The target was an RNA-binding protein from Bacteroidota, possibly a single domain of it.

Target sequence: MSEFSMGDAMKNFLQKSRLKNGLKTAQLEDVWREIVGEVIAKYTDKIQIINQKLFIRTSNGPLKNELLYQRSQIIERINEKMGRDTITEVVIN

Starting nanobody, numbered sequentially along the chain: QLQLVESGGGLVQAGGSMRLSCAASRNISSYIVGWHRQAPGKQRELVAKIFYDLTDYADSVKGRFTISRDNTKNTVYLQMNSLKVEDTAVYYCAAERLLSSEDYWGQGTQVTVSS

Nothing was measured here: all structures and outcomes came from computational prediction.

The first candidate made two mutations in the binder's CDR2 loop, Tyr52Arg+Asp56Glu. The starting nanobody had no reliable placement on the target, so neither old residue had identifiable partners. In the prediction, the pair seemed unfavorable to binding, and the starting sequence remained the running best. Trading an aromatic ring for a positive charge was a bigger chemical step than lengthening an acid, but either could have caused the loss.

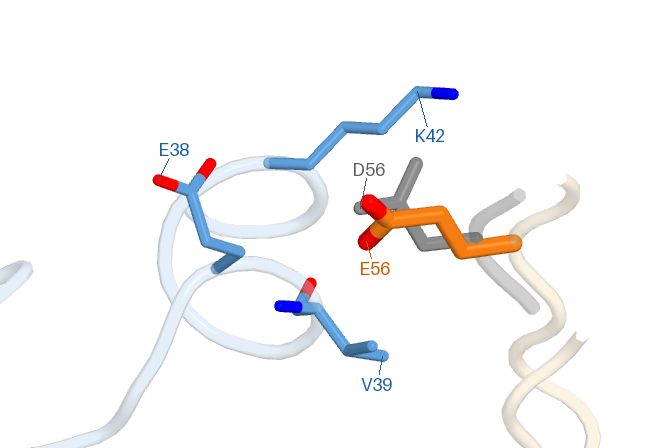
Asp56Glu with target Glu38, Val39 and Lys42, showing the old side chain in gray, the new one in orange and target residues in blue. Here and below, any dashes link polar atoms that lie close in one sampled model; the text counts only contacts that most of the models share.

Thr55Ile, also in CDR2, replaced a small polar residue whose contacts were unknown. With this mutation modelled, the running best remained the better predicted binder. Isoleucine kept threonine's branched shape while exchanging its hydroxyl for hydrocarbon, so the loss may have reflected a preference for polarity at this position.

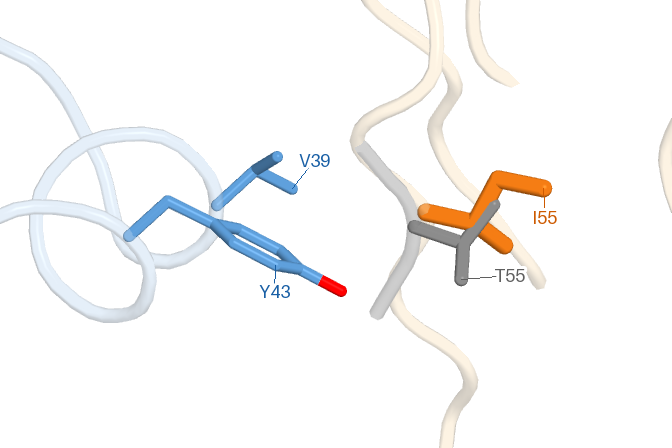
Thr55Ile with target Val39 and Tyr43.

Next, Tyr52Met put a flexible thioether chain in place of the CDR2 tyrosine, which had no established partner. With it in place, the modelled binder appeared to underperform the running best. No dependable contacts emerged, though both candidates lacking Tyr52 had now fallen behind, suggesting that its ring or hydroxyl was useful.

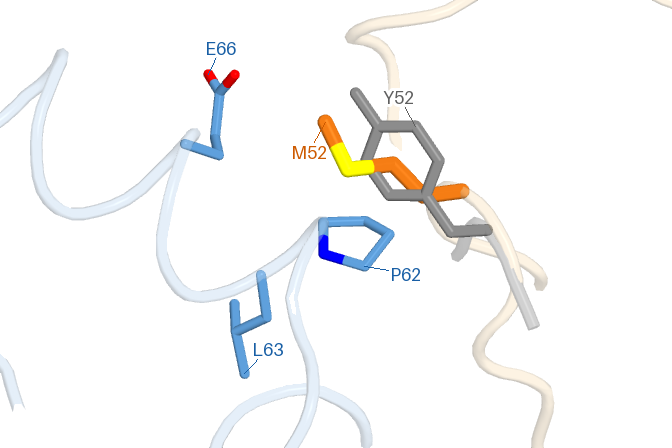
Tyr52Met with target Pro62, Leu63 and Glu66.

Asp56Gly removed a CDR2 side chain altogether, again without a clear picture of what it had touched. Recognition of the target was predicted to continue essentially unaltered, and the mutation was not kept. The complex stayed uncertain, but the tie implied that the aspartate offered little net benefit in the starting sequence.

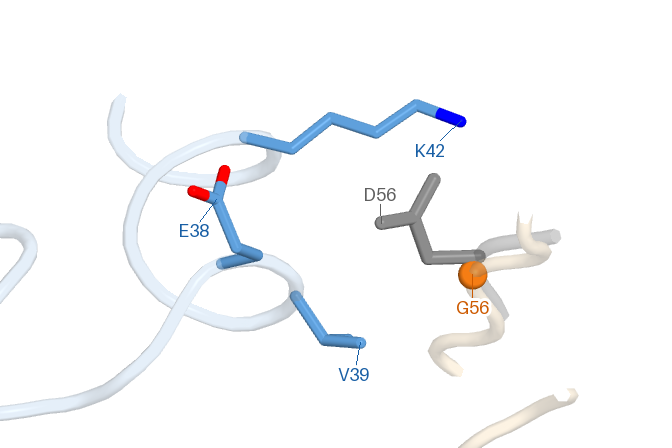
Asp56Gly with target Glu38, Val39 and Lys42.

Phe51Met+Leu98Met changed one hydrophobic residue in CDR2 and another in CDR3, both with undetermined contacts. The binder carrying this pair fell short of the running best in predicted binding. Methionine preserved their oily character, but its flexible chain may have been a poor substitute for a flat ring or a compact branch. The two effects could not be separated.

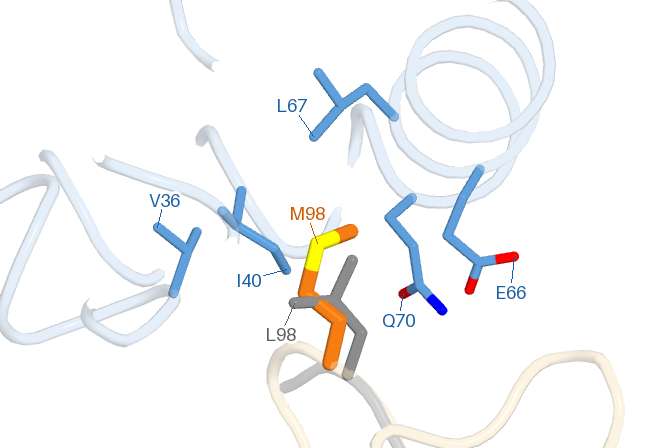
Leu98Met with target Val36, Ile40, Glu66, Leu67 and Gln70.

Leu54Arg+Thr55Asn introduced a positive charge and an amide at neighboring CDR2 positions, neither of which had known partners. Placed in the running best, these mutations seemed to harm predicted binding. The new arrangement was too uncertain to interpret. Losing leucine's nonpolar surface was one possible cause, and a poor fit of either new side chain was another.

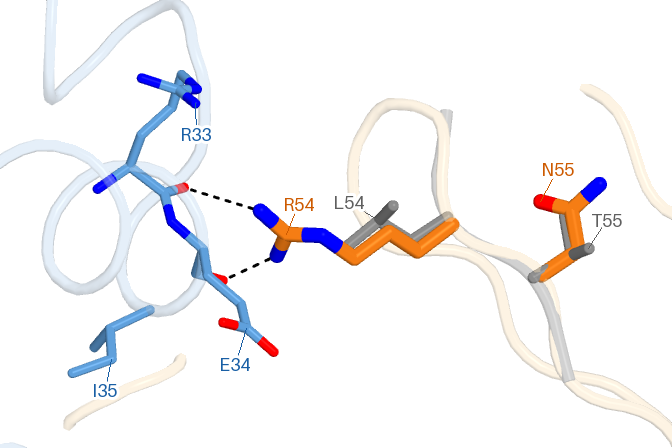
Leu54Arg+Thr55Asn with target Arg33, Glu34 and Ile35, the old binder overlaid on the new pose.

Asp53Tyr exchanged a short CDR2 acid, its surroundings unresolved, for a large aromatic residue. If this change went ahead, the running best was expected to remain the stronger binder, so Asp53 stayed. There were no trustworthy contacts to distinguish the cost of added bulk from that of a lost carboxylate.

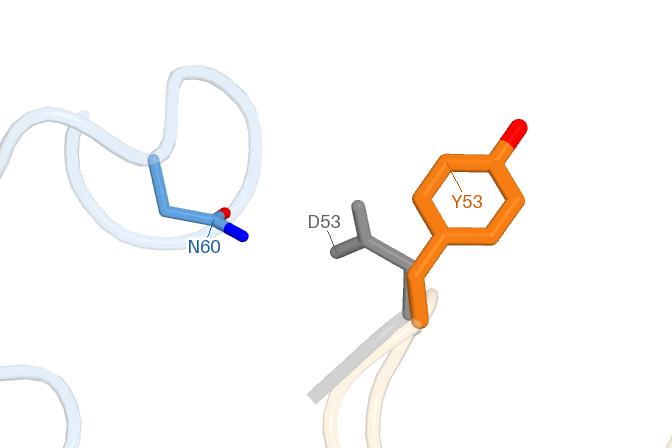
Asp53Tyr with target Asn60.

In CDR3, Leu99Asp turned a leucine of unknown role into an acid. The resulting nanobody appeared, by computation, to bind less well than the running best. Its position on the target remained doubtful. If the leucine had occupied a nonpolar patch, aspartate would have suited it poorly, since stripping water from a charged group is costly.

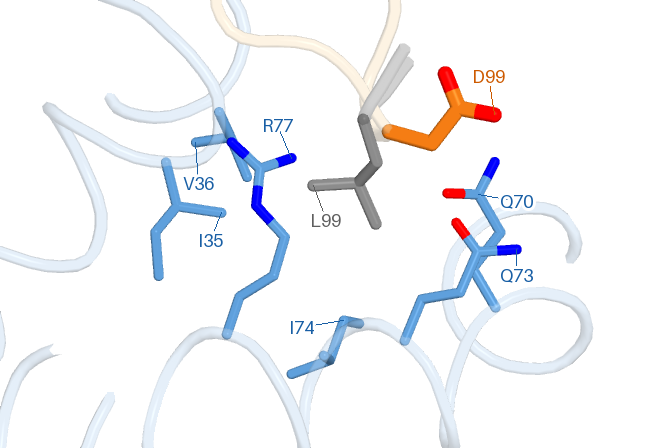
Leu99Asp with target Ile35, Val36, Gln70, Gln73, Ile74 and Arg77.

Arg97His+Leu99Asp combined that same acid with a change to a nearby CDR3 arginine, whose partners were equally unclear. Recognition of the target was predicted to deteriorate, and both mutations were dropped. No convincing complex formed in the model. Histidine had not rescued the aspartate, although its own effect remained unknown.

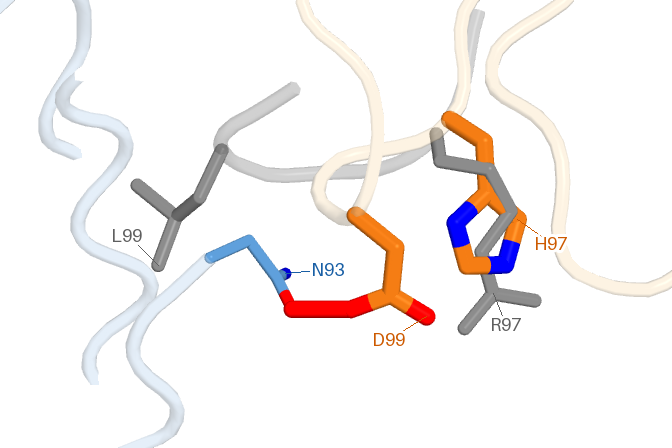
Arg97His+Leu99Asp with target Asn93, the old binder overlaid on the new pose.

Thr55Ile+Asp56Glu returned to two CDR2 residues that still lacked assignable contacts. The binder carrying both underperformed the running best in predicted binding. Thr55Ile had already been unfavorable alone and could have accounted for the result, so little could be concluded about the longer acid at position 56.

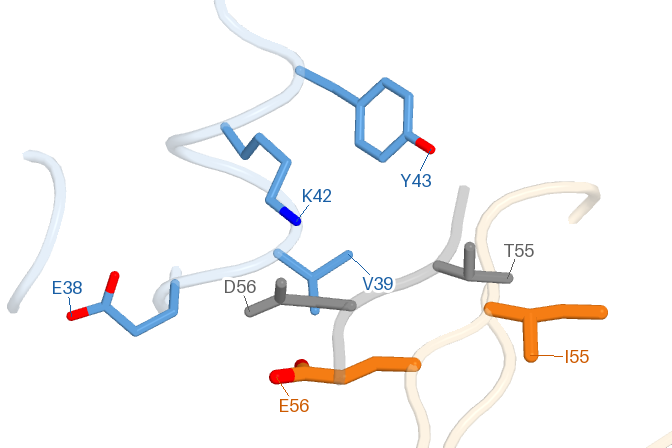
Thr55Ile+Asp56Glu with target Glu38, Val39, Lys42 and Tyr43.

Thr55Ser removed just a methyl group from the same CDR2 threonine. This mutation seemed detrimental to modelled binding, leaving the starting sequence as the running best. The structure was too uncertain to explain why. Because serine retained the hydroxyl, polarity alone was evidently not enough at position 55.

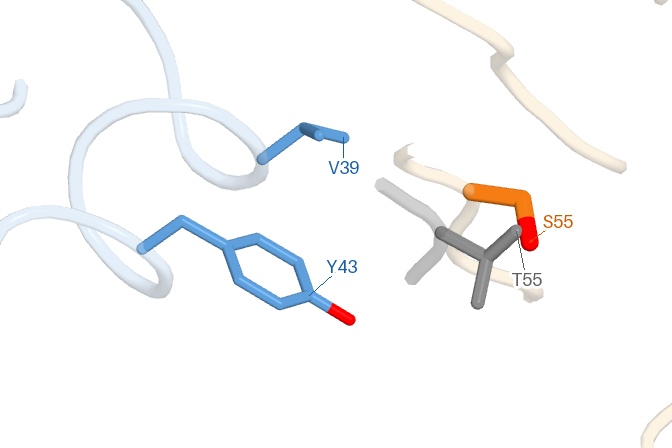
Thr55Ser with target Val39 and Tyr43.

Thr55Asp placed a negative charge at that position, where threonine's contacts had never been resolved. With this mutation, the running best was outperformed as a predicted binder, and Asp55 was carried forward.

The nanobody now had a credible placement against a largely helical surface, with Asp55 making backbone-mediated hydrogen bonds to target Lys42 and Tyr43. Backbone bonds alone did not explain the choice of side chain. However, isoleucine and serine had both lost ground, as had asparagine within a pair, and none of them was charged. A plausible inference was that a carboxylate near the target's positive Lys42 helped settle CDR2 into place.

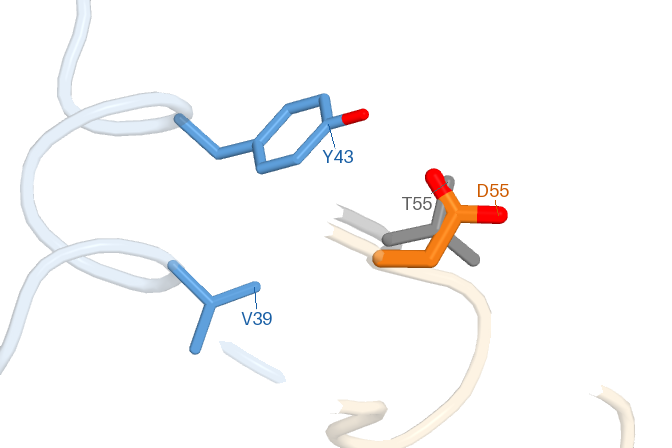
Thr55Asp with target Val39 and Tyr43.

Asp56Leu was then made in the new running best. The binder's Asp56 had rested against target Val39 and Lys42, forming a salt bridge with the lysine while lying close to the like charge of target Glu38. With leucine in place, the modelled nanobody appeared to outbind the running best, and Leu56 was kept alongside Asp55.

Leucine lay against target Glu38 and Val39. The salt bridge was gone, but so was the repulsion between acids, and the valine now had a hydrophobic neighbor. Simply removing the aspartate with glycine had made little difference, so the added nonpolar surface probably mattered, although that earlier comparison had lacked Asp55.

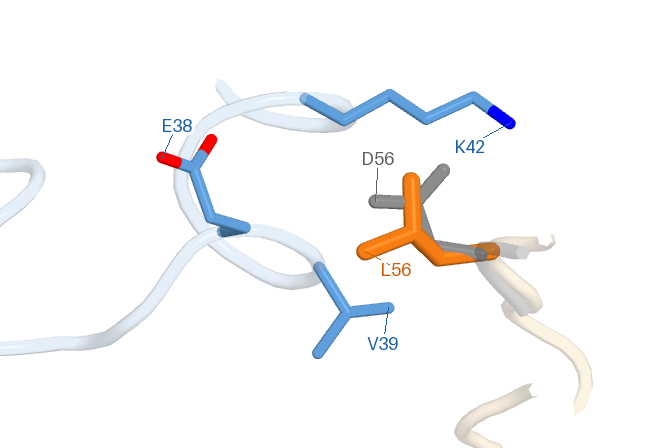
Asp56Leu with target Glu38, Val39 and Lys42.

Tyr52Glu+Leu56Gly altered two CDR2 contacts at once. Tyr52 had leaned on target Pro62 and hydrogen-bonded to target Glu66, while Leu56 had touched target Glu38 and Val39. Recognition was predicted to deteriorate sharply, and the running best stood.

The nanobody could no longer be placed reliably. A glutamate at position 52 might have been repelled by the target's Glu66, while glycine at 56 offered no side chain for packing and could have loosened the loop. Either or both may have been responsible.

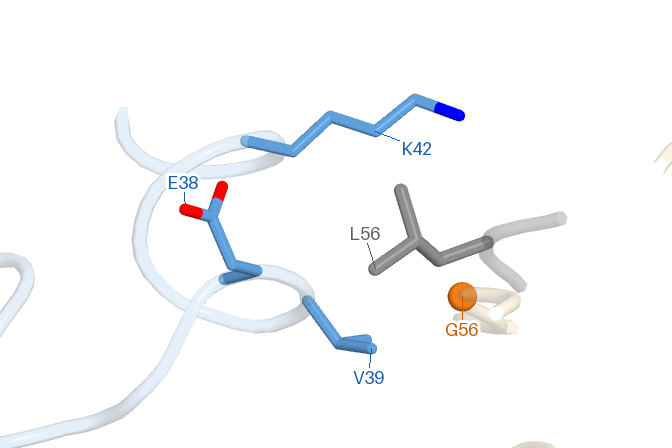
Leu56Gly with target Glu38, Val39 and Lys42.

Phe51Trp+Tyr52Trp enlarged two adjacent CDR2 aromatics. Phe51 had nestled against target Ile40, Leu63 and Glu66, next to the contacts of Tyr52 with target Pro62 and Glu66. The binder carrying both tryptophans fell far below the running best in predicted binding and was set aside.

No dependable interface remained. The larger rings may have crowded a surface that suited the originals, and the tyrosine hydroxyl was lost too. Aromatic character alone did not suffice, though neither mutation could be blamed individually.

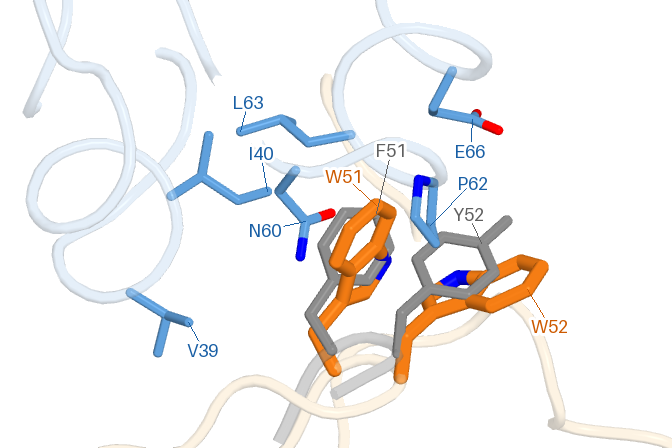
Phe51Trp+Tyr52Trp with target Val39, Ile40, Asn60, Pro62, Leu63 and Glu66.

Leu56Lys put a long, positively charged side chain where the CDR2 leucine had met target Glu38 and Val39. In the running best, this mutation seemed strongly unfavorable to predicted binding, so leucine stayed.

A salt bridge to the target's Glu38 had been conceivable, but the model gave no reliable complex. The target's Lys42 also bordered this spot, so lysine may have met repulsion while covering the valine less well. With target charges of both signs nearby, an uncharged side chain looked the better fit.

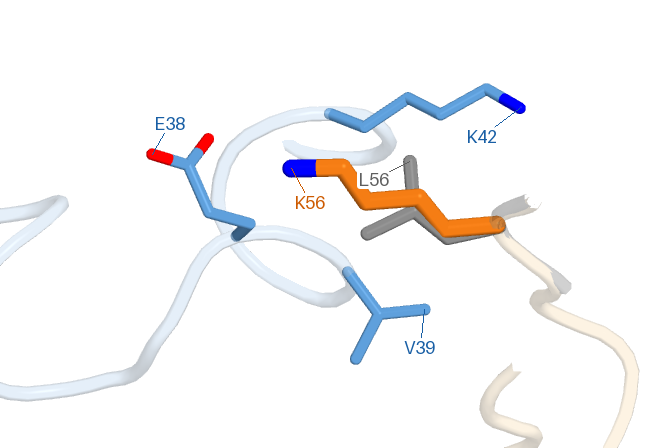
Leu56Lys with target Glu38, Val39 and Lys42, the variant overlaid on the earlier design's pose.

Leu54Met+Leu56Trp replaced two CDR2 leucines, one with a flexible chain and one with a broad ring system. Leu54 had contacted target Tyr43, Asn60 and Leu63, and Leu56 had contacted target Glu38 and Val39. Once these mutations were made, the running best was surpassed in predicted binding, and this candidate replaced it.

Met54 kept the same partners, while Trp56 reached target Lys42 as well as Glu38 and Val39. Elsewhere, the binder's Lys49 gained contact with target Val39, its Tyr52 settled against target Glu66, and its Asp55 formed a salt bridge with target Lys42. Tryptophan may have covered the valine and the hydrocarbon stems of both charged residues, helping to seat the loop. Methionine could also have allowed a closer fit, so the gain belonged to the pair.

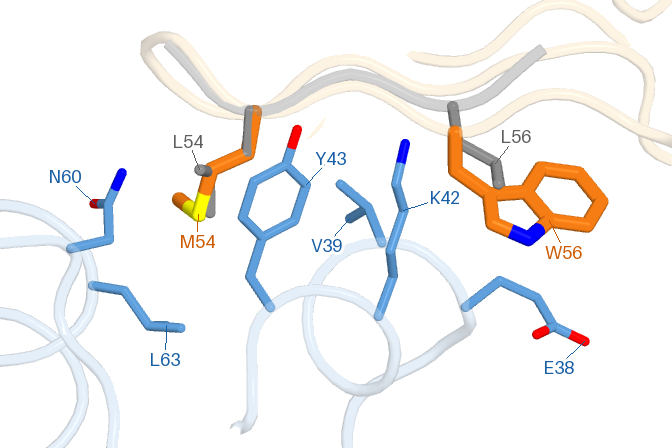
Leu54Met+Leu56Trp with target Glu38, Val39, Lys42, Tyr43, Asn60 and Leu63.

The best design overall therefore carried Leu54Met+Thr55Asp+Asp56Trp. It was predicted to bind far better than the starting nanobody, although its modelled interface was only moderately certain.

Final sequence: QLQLVESGGGLVQAGGSMRLSCAASRNISSYIVGWHRQAPGKQRELVAKIFYDMDWYADSVKGRFTISRDNTKNTVYLQMNSLKVEDTAVYYCAAERLLSSEDYWGQGTQVTVSS

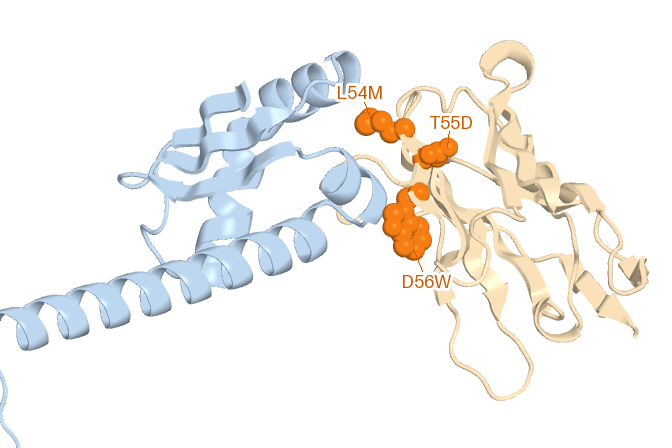
The whole final complex, with the target in pale blue, the binder in pale orange and the side chains that differ from the start as orange spheres.

Taken together, the predictions favored a binder that met the target's helices mainly through CDR2. At position 55 they favored aspartate, which ended up paired with target Lys42 and hydrogen-bonded to target Tyr43. At 56 they favored a sizeable, uncharged, hydrophobic side chain over target Val39, between Glu38 and Lys42. Position 54 accommodated leucine or methionine against target Tyr43 and Leu63.

The rest of the modelled interface relied on original residues. In CDR2, Lys49 touched target Val39, Phe51 covered target Val39, Ile40 and Glu66, Tyr52 engaged target Pro62 and Glu66, and the short, polar Asp53 hydrogen-bonded to target Asn60. CDR3 supplied two nonpolar side chains: Leu98 against target Val36 and Ile40, and Leu99 against target Ile35, Gln70 and Gln73, with a backbone hydrogen bond to target Arg77.

The predictions disfavored methionine at binder position 52, tyrosine at 53, isoleucine or serine at 55, aspartate at 99 and, strongly, lysine at 56. On the less specific evidence of paired mutations, they also argued against a charge at 52 or 54, methionines at both 51 and 98, and enlarging the rings at 51 and 52 together.